Engineer: The target is 30S ribosomal protein S16 from Streptococcus, possibly just one domain of it: MIEIHYLDAYKQERIQTFENKDAAILAFAGCLTLPDYYPVTSITQDGQALDYKGTIGDLYRYLQTLD

The starting binder is a nanobody of 126 residues: EVQLVESGGGVVQPGGSLRLSCAASGFTVSTNVMYWYRQAAGIERELIASIYPKGTTSYVDSVKGRFTISRDNSENTMYLQMNSLRAEDTGLYYCAKTRSYRGSHSYTVTPENLVWGQGTLVTVSS

How does it sit?

Analyst: Every structure and outcome here is a computational prediction, and none comes from an assay. With each chain numbered sequentially, the binder's CDR3 runs along a target strand, its His105, Tyr107 and Val109 pairing backbone to backbone with target Thr17, Ile15 and Glu13. Binder Tyr35 in CDR1 and Tyr52 in CDR2 both hydrogen-bond to that same Glu13. Other CDR1 and CDR2 contacts reach target His5 and the stretch from Thr41 to Asp51.

Engineer: Does the mutant with Lys54Leu and Tyr101Leu show enhanced affinity over the start?

Analyst: Yes, predicted affinity is enhanced, and it becomes the working design. In CDR2, Lys54 gives up a salt bridge with target Asp51, and the leucine rests against target Ala49 and Asp51. In CDR3, position 101 only grazes target Met1 and Thr17 with either residue, while binder Ser104 loses its hydrogen bond to target Gln16. Nonpolar packing may be worth more here than the charge pair, but either edit could supply the gain.

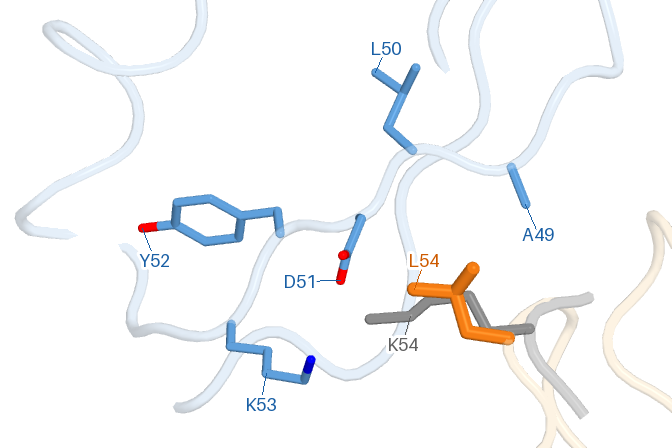
Lys54Leu beside target Ala49, Leu50 and Asp51, with the old side chain gray, the new one orange and target residues blue. These views use one predicted model apiece and draw its polar contacts as dashes; the text counts only contacts that most of the models share.

Engineer: Assume Val33Ile and Tyr107Phe are introduced. Is binding predicted to drop?

Analyst: Yes, it's predicted to drop sharply, so neither stays. In the working design, Val33 of CDR1 touches target His5, and Tyr107 lies against target Ile15. The mutant can't be placed reliably, so contacts can't say whether the added methyl or the missing hydroxyl is responsible.

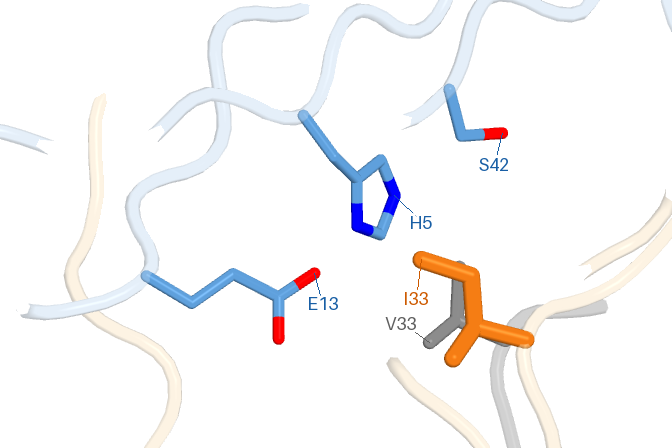
Val33Ile with target His5, Glu13 and Ser42.

Engineer: Do Thr98Leu and Ser104Gly, both in CDR3, make the association less stable?

Analyst: No, the modelled association becomes more stable, and both edits carry forward. Thr98 touches target His5 and Ile15; the leucine keeps only Ile15, a suitably hydrophobic partner. Ser104 merely brushes the target, whereas Gly104 bonds backbone to backbone with target Thr17, perhaps because glycine lets the loop bend more freely. Binder Leu101 now settles on target Ile15 and Thr17, and the backbone of binder Arg102 also bonds to Thr17. In exchange, binder Gly103 loses its bonds to target Thr17 and Phe18, and binder Thr31 eases off target Gly47.

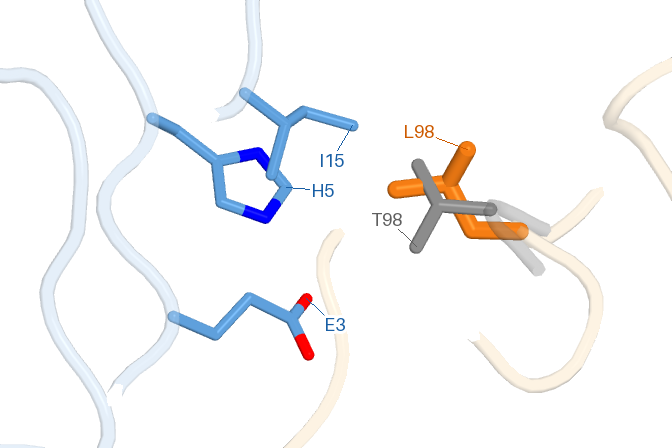
Thr98Leu with target Glu3, His5 and Ile15.

Engineer: Rank Leu101Ala with Thr108Ile against the working design. Which binds more strongly?

Analyst: The working design, by a wide predicted margin. Alanine at 101 loses the leucine's packing against target Ile15 and Thr17. Further along CDR3, isoleucine at 108 still touches target Gln12, but replaces the threonine's hydrogen bond to target Arg14 with simple packing. Either the lost hydrophobic cover or the lost bond could account for the fall.

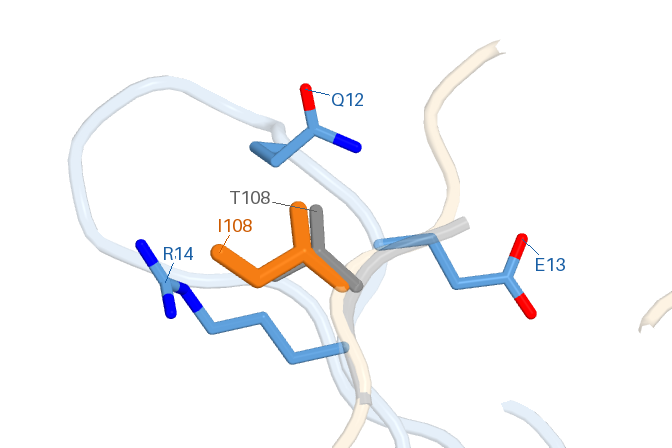
Thr108Ile with target Gln12, Glu13 and Arg14.

Engineer: Do Thr31Val and Gly104Ala disrupt the association?

Analyst: Yes, it's predicted to be badly disrupted, and both are set aside. Thr31 in CDR1 only skims target Thr44 and Gly47, while Gly104 bonds to target Thr17. Even a methyl at 104 might hinder that backbone fit, but this is conjecture, since the mutant has no dependable bound structure.

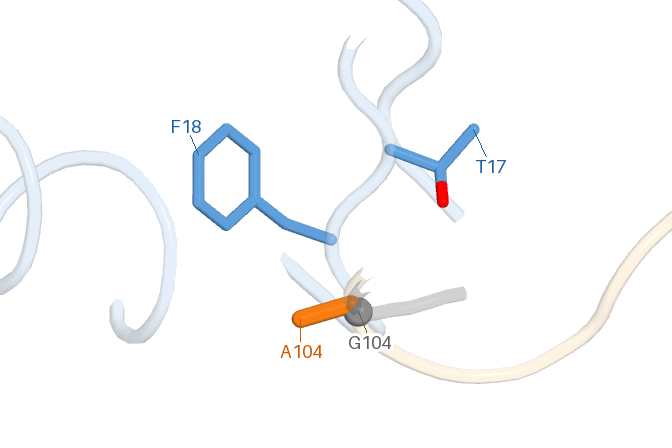
Gly104Ala with target Thr17 and Phe18.

Engineer: How do Tyr35Asn and Val109Ile alter the way the binder recognises the target?

Analyst: Predicted recognition worsens greatly, so the working design stands. Tyr35 leans on target Glu13 and hydrogen-bonds to it; asparagine, probably too short, holds no lasting contact. Ile109 retains the valine's packing against target Glu13 and Ile15, but loses the backbone bonds to target Gln12 and Glu13. Binder Tyr52 also stops packing against that glutamate, and binder Thr108 loses its bond to target Arg14.

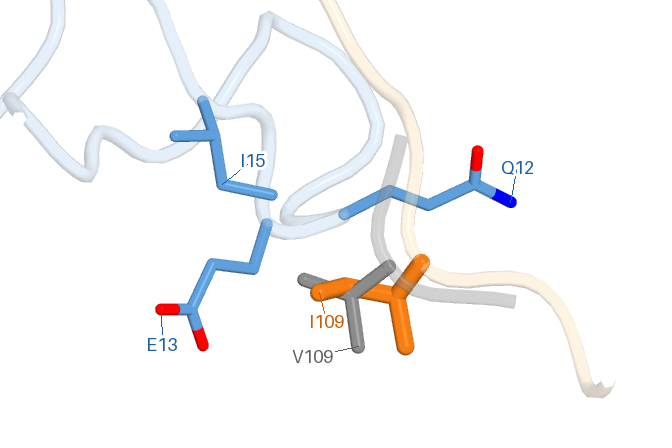
Val109Ile with target Gln12, Glu13 and Ile15.

Engineer: Does the mutant with Arg102Lys and Pro111Asp show enhanced affinity?

Analyst: No, predicted affinity is comparable, and neither CDR3 edit is kept. Position 102 bonds to target Thr17 through its backbone, which lysine supplies just as arginine does. Position 111 has no persistent target contact as proline or as aspartate.

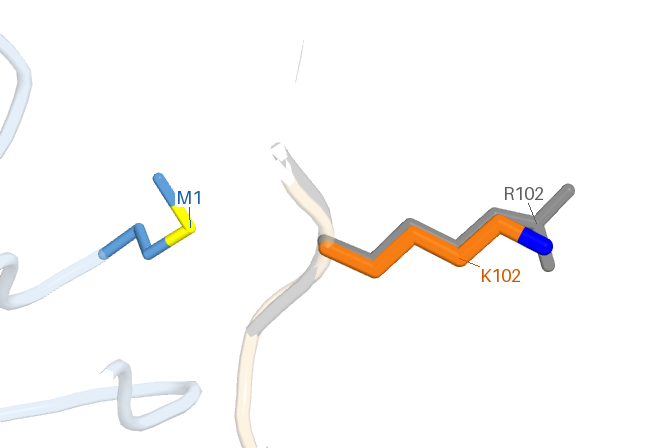
Arg102Lys with target Met1.

Engineer: Suppose Tyr52Met and His105Asn go in. Is binding predicted to drop?

Analyst: Yes, a steep drop is predicted, and both are discarded. Methionine lacks the hydroxyl that binder Tyr52 offers target Glu13, and the ring it lays against Glu13 and Thr41. His105 holds target Gln16 and Thr17 through its backbone, which asparagine could in principle do too. That casts suspicion on position 52, though there's no trustworthy placement of the mutant to check.

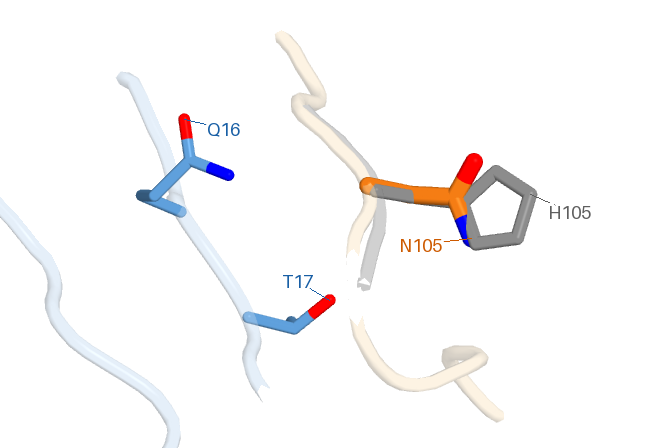
His105Asn with target Gln16 and Thr17.

Engineer: Do Val33Tyr and Thr56Asn make the association less stable?

Analyst: No, it's computed to be more stable, and both join the working design. Valine at 33 touches only target His5. Tyrosine spreads across target His5, Ser42 and Thr44 and hydrogen-bonds to the first two, so a long ring with a polar tip seems to suit this polar strand surface. In CDR2, Thr56 has no regular partner, while Asn56 bonds to the backbone of target Thr41. Both edits add contacts, and their shares can't be separated.

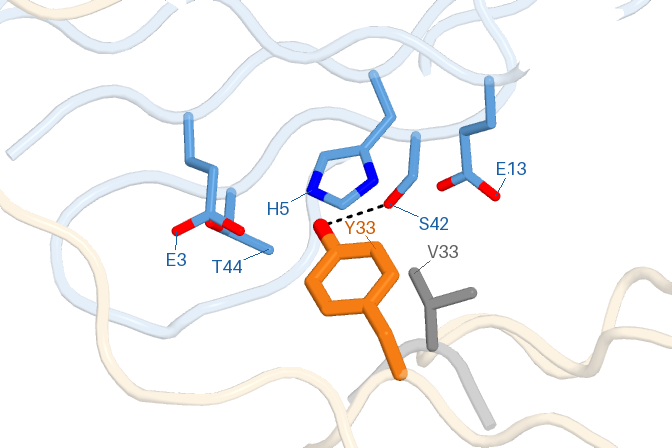
Val33Tyr with target His5, Ser42 and Thr44.

Engineer: Which binds more strongly, the working design or its mutant with Tyr35Asn and Gly104Gln?

Analyst: The working design is predicted to bind far more strongly. Asn35 again lets go of target Glu13. Gln104 reaches target Phe18 but forfeits the glycine's backbone bonds to target Thr17. Binder Tyr33 also trades target Ser42 for packing against Glu13, and binder Leu101 leaves target Ile15. The new contacts apparently can't repay those losses.

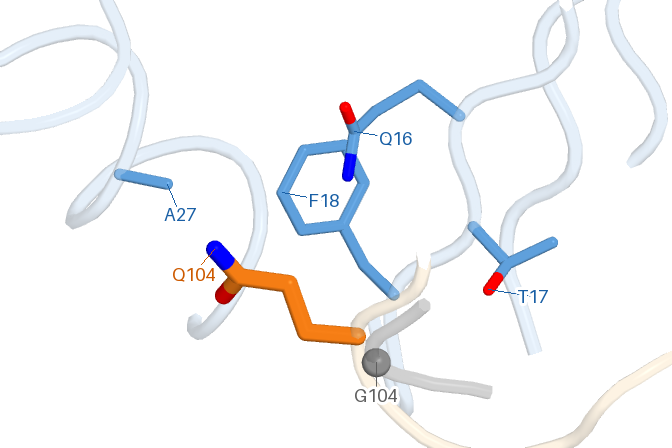
Gly104Gln with target Gln16, Thr17 and Phe18.

Engineer: Do Tyr52Gly and Thr108Ser disrupt the association?

Analyst: Yes, severe disruption is predicted, so neither is retained. Glycine removes the whole side chain that meets target Glu13 and Thr41, and serine takes a methyl from the residue resting on target Gln12. The first looks the larger loss, but the mutant's position is too uncertain to confirm that.

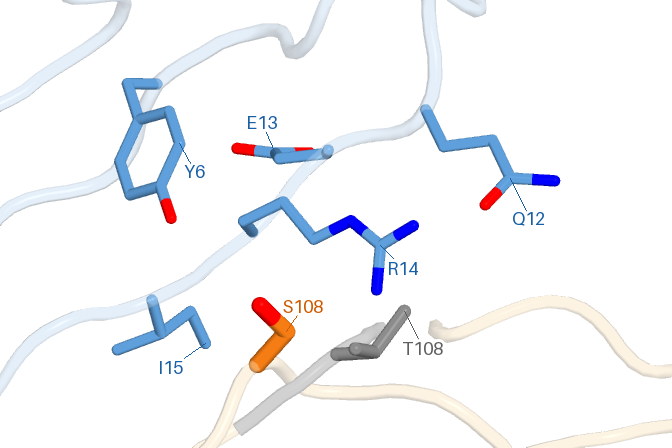
Thr108Ser with target Gln12, Glu13 and Arg14.

Engineer: How do Tyr33Thr and Pro53Lys alter recognition?

Analyst: Modelled recognition becomes much worse, and the working design is unchanged. Thr33 still touches target His5, but the tyrosine's hydrogen bonds and its reach to target Ser42 and Thr44 are gone. In CDR2, Pro53 lightly brushes target Ser42 and Ala49, while lysine lies against target Thr44. Threonine, like valine, may be too short at 33, though losing proline's rigidity could also matter.

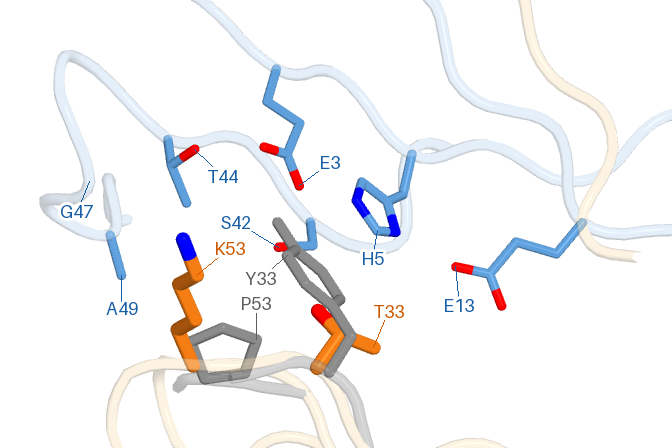
Tyr33Thr and Pro53Lys with target His5, Ser42, Thr44 and Ala49.

Engineer: Does the mutant with Pro53Leu and Val109Ile show enhanced affinity?

Analyst: No, predicted affinity is greatly diminished, and both are dropped. Leu53 makes fuller contact with target Ala49, but Ile109 again lacks the backbone bonds to target Gln12 and Glu13. Binder Tyr52 loses its hydrogen bond to that glutamate as well. The extra bulk at 109 may push the paired backbones apart.

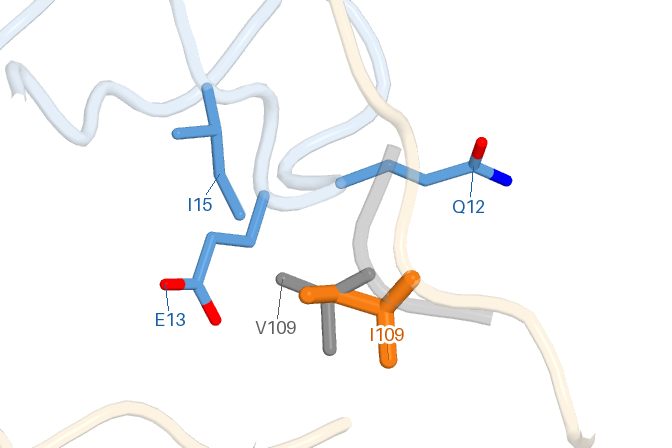
Val109Ile beside target Gln12, Glu13 and Ile15.

Engineer: Assume Tyr52Thr and Gly103Lys are introduced. Is binding predicted to drop?

Analyst: Yes, it's predicted to fall a long way, so neither stays. Thr52 loses target Glu13 and scarcely reaches target Thr41 and Ser42, and binder Asn56 no longer bonds to Thr41. In CDR3, Lys103 rests against target Met1 and Glu19, which glycine only grazes. That seems a poor exchange for the CDR2 contacts.

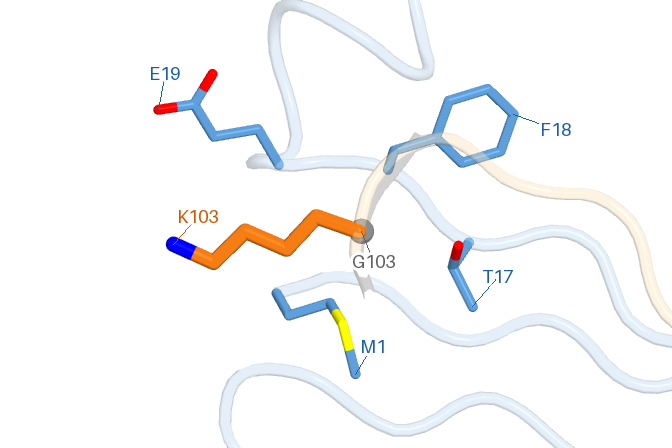
Gly103Lys with target Met1, Thr17, Phe18 and Glu19.

Engineer: Do Thr108Ile and Glu112His make the association less stable?

Analyst: No, computed stability is about the same, and the working design stays. Here Thr108 only touches target Gln12, and isoleucine keeps that contact while adding target Arg14. Position 112 in CDR3 has no steady partner either way. This tolerance hints that Leu101Ala is the costly half of the earlier pair, although Thr108 has a hydrogen bond to lose in that background.

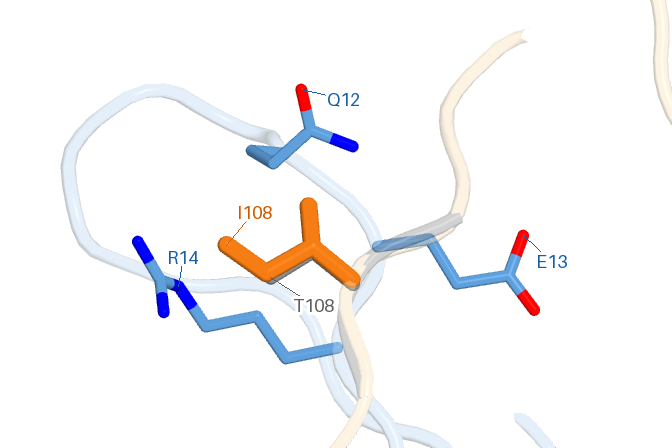
Thr108Ile beside target Gln12, Glu13 and Arg14.

Engineer: Rank Tyr107Phe with Val109Ile against the working design. Which binds more strongly?

Analyst: The working design is expected to be much stronger. Phe107 preserves the tyrosine's backbone bond to target Ile15 and its packing against Ile15 and Thr17. Ile109 once more sheds the backbone bonds to target Gln12 and Glu13, while binder Leu101 slips off target Thr17 and binder Thr108 off target Gln12. The contacts point toward 109, without clearing Phe107.

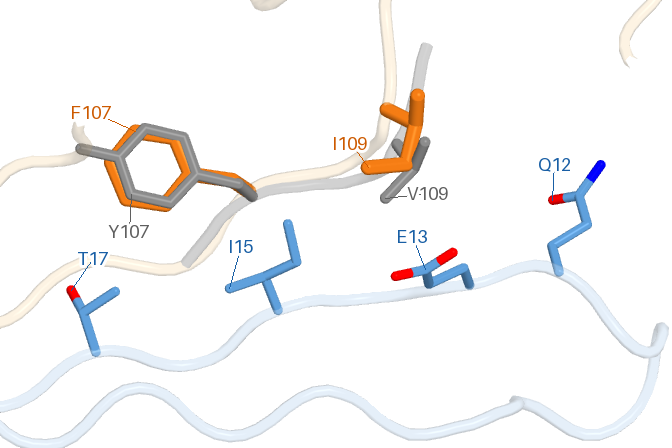
Tyr107Phe and Val109Ile with target Gln12, Glu13, Ile15 and Thr17.

Engineer: Do Tyr52Leu and Ser106Arg disrupt the association?

Analyst: Yes, the predicted disruption is large, and neither is adopted. Leucine's side chain can't replace the tyrosine's hydrogen bond to target Glu13, and arginine puts a long charged group where the small Ser106 of CDR3 bonds to target Gln16. With no credible bound arrangement for the mutant, the cause stays open.

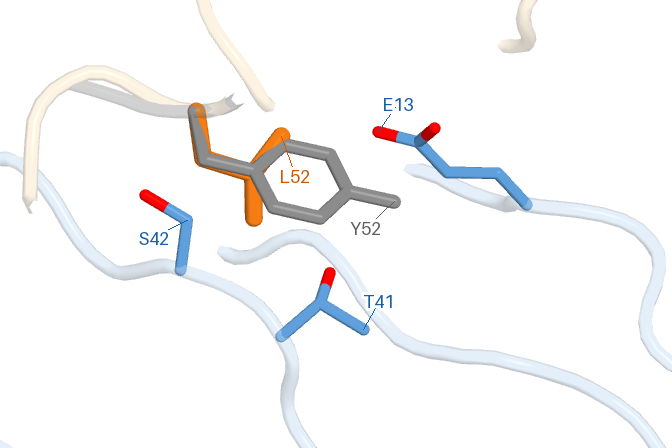
Tyr52Leu laid onto the working design's pose, with target Glu13, Thr41 and Ser42.

Engineer: Which design ranks best overall?

Analyst: The one carrying Val33Tyr, Lys54Leu, Thr56Asn, Thr98Leu, Tyr101Leu and Ser104Gly: EVQLVESGGGVVQPGGSLRLSCAASGFTVSTNYMYWYRQAAGIERELIASIYPLGNTSYVDSVKGRFTISRDNSENTMYLQMNSLRAEDTGLYYCAKLRSLRGGHSYTVTPENLVWGQGTLVTVSS

Its predicted binding is far better than the start's. The modelled interface is moderately confident, and it leaves the binder's framework Lys64 near the like charge of target Lys11.

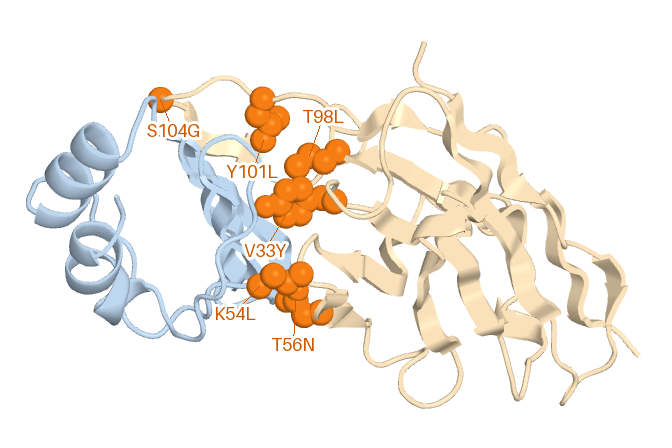
The whole final complex, with the target pale blue, the binder pale orange and side chains that differ from the start as orange spheres.

Engineer: What does this target want from a binder?

Analyst: The predictions favor a CDR3 whose backbone pairs with the target strand from Gln12 to Thr17, with glycine at binder position 104 and compact valine at 109. They favor hydrophobic cover over target Ile15 from binder Leu98, Leu101, Tyr107 and Val109, and tyrosines at binder 35 and 52 to hydrogen-bond with target Glu13. Alongside, they prefer binder Tyr33 across target His5, Ser42 and Thr44, binder Leu54 against target Ala49 and Asp51, and binder Asn56 bonding to the backbone of target Thr41.

They disfavor isoleucine at binder 109, a side chain at 104, alanine at 101, and smaller replacements for the tyrosines at 33, 35 and 52. Binder positions 102, 108, 111 and 112 look more forgiving. Because the edits all come in pairs, each single-position preference remains an inference.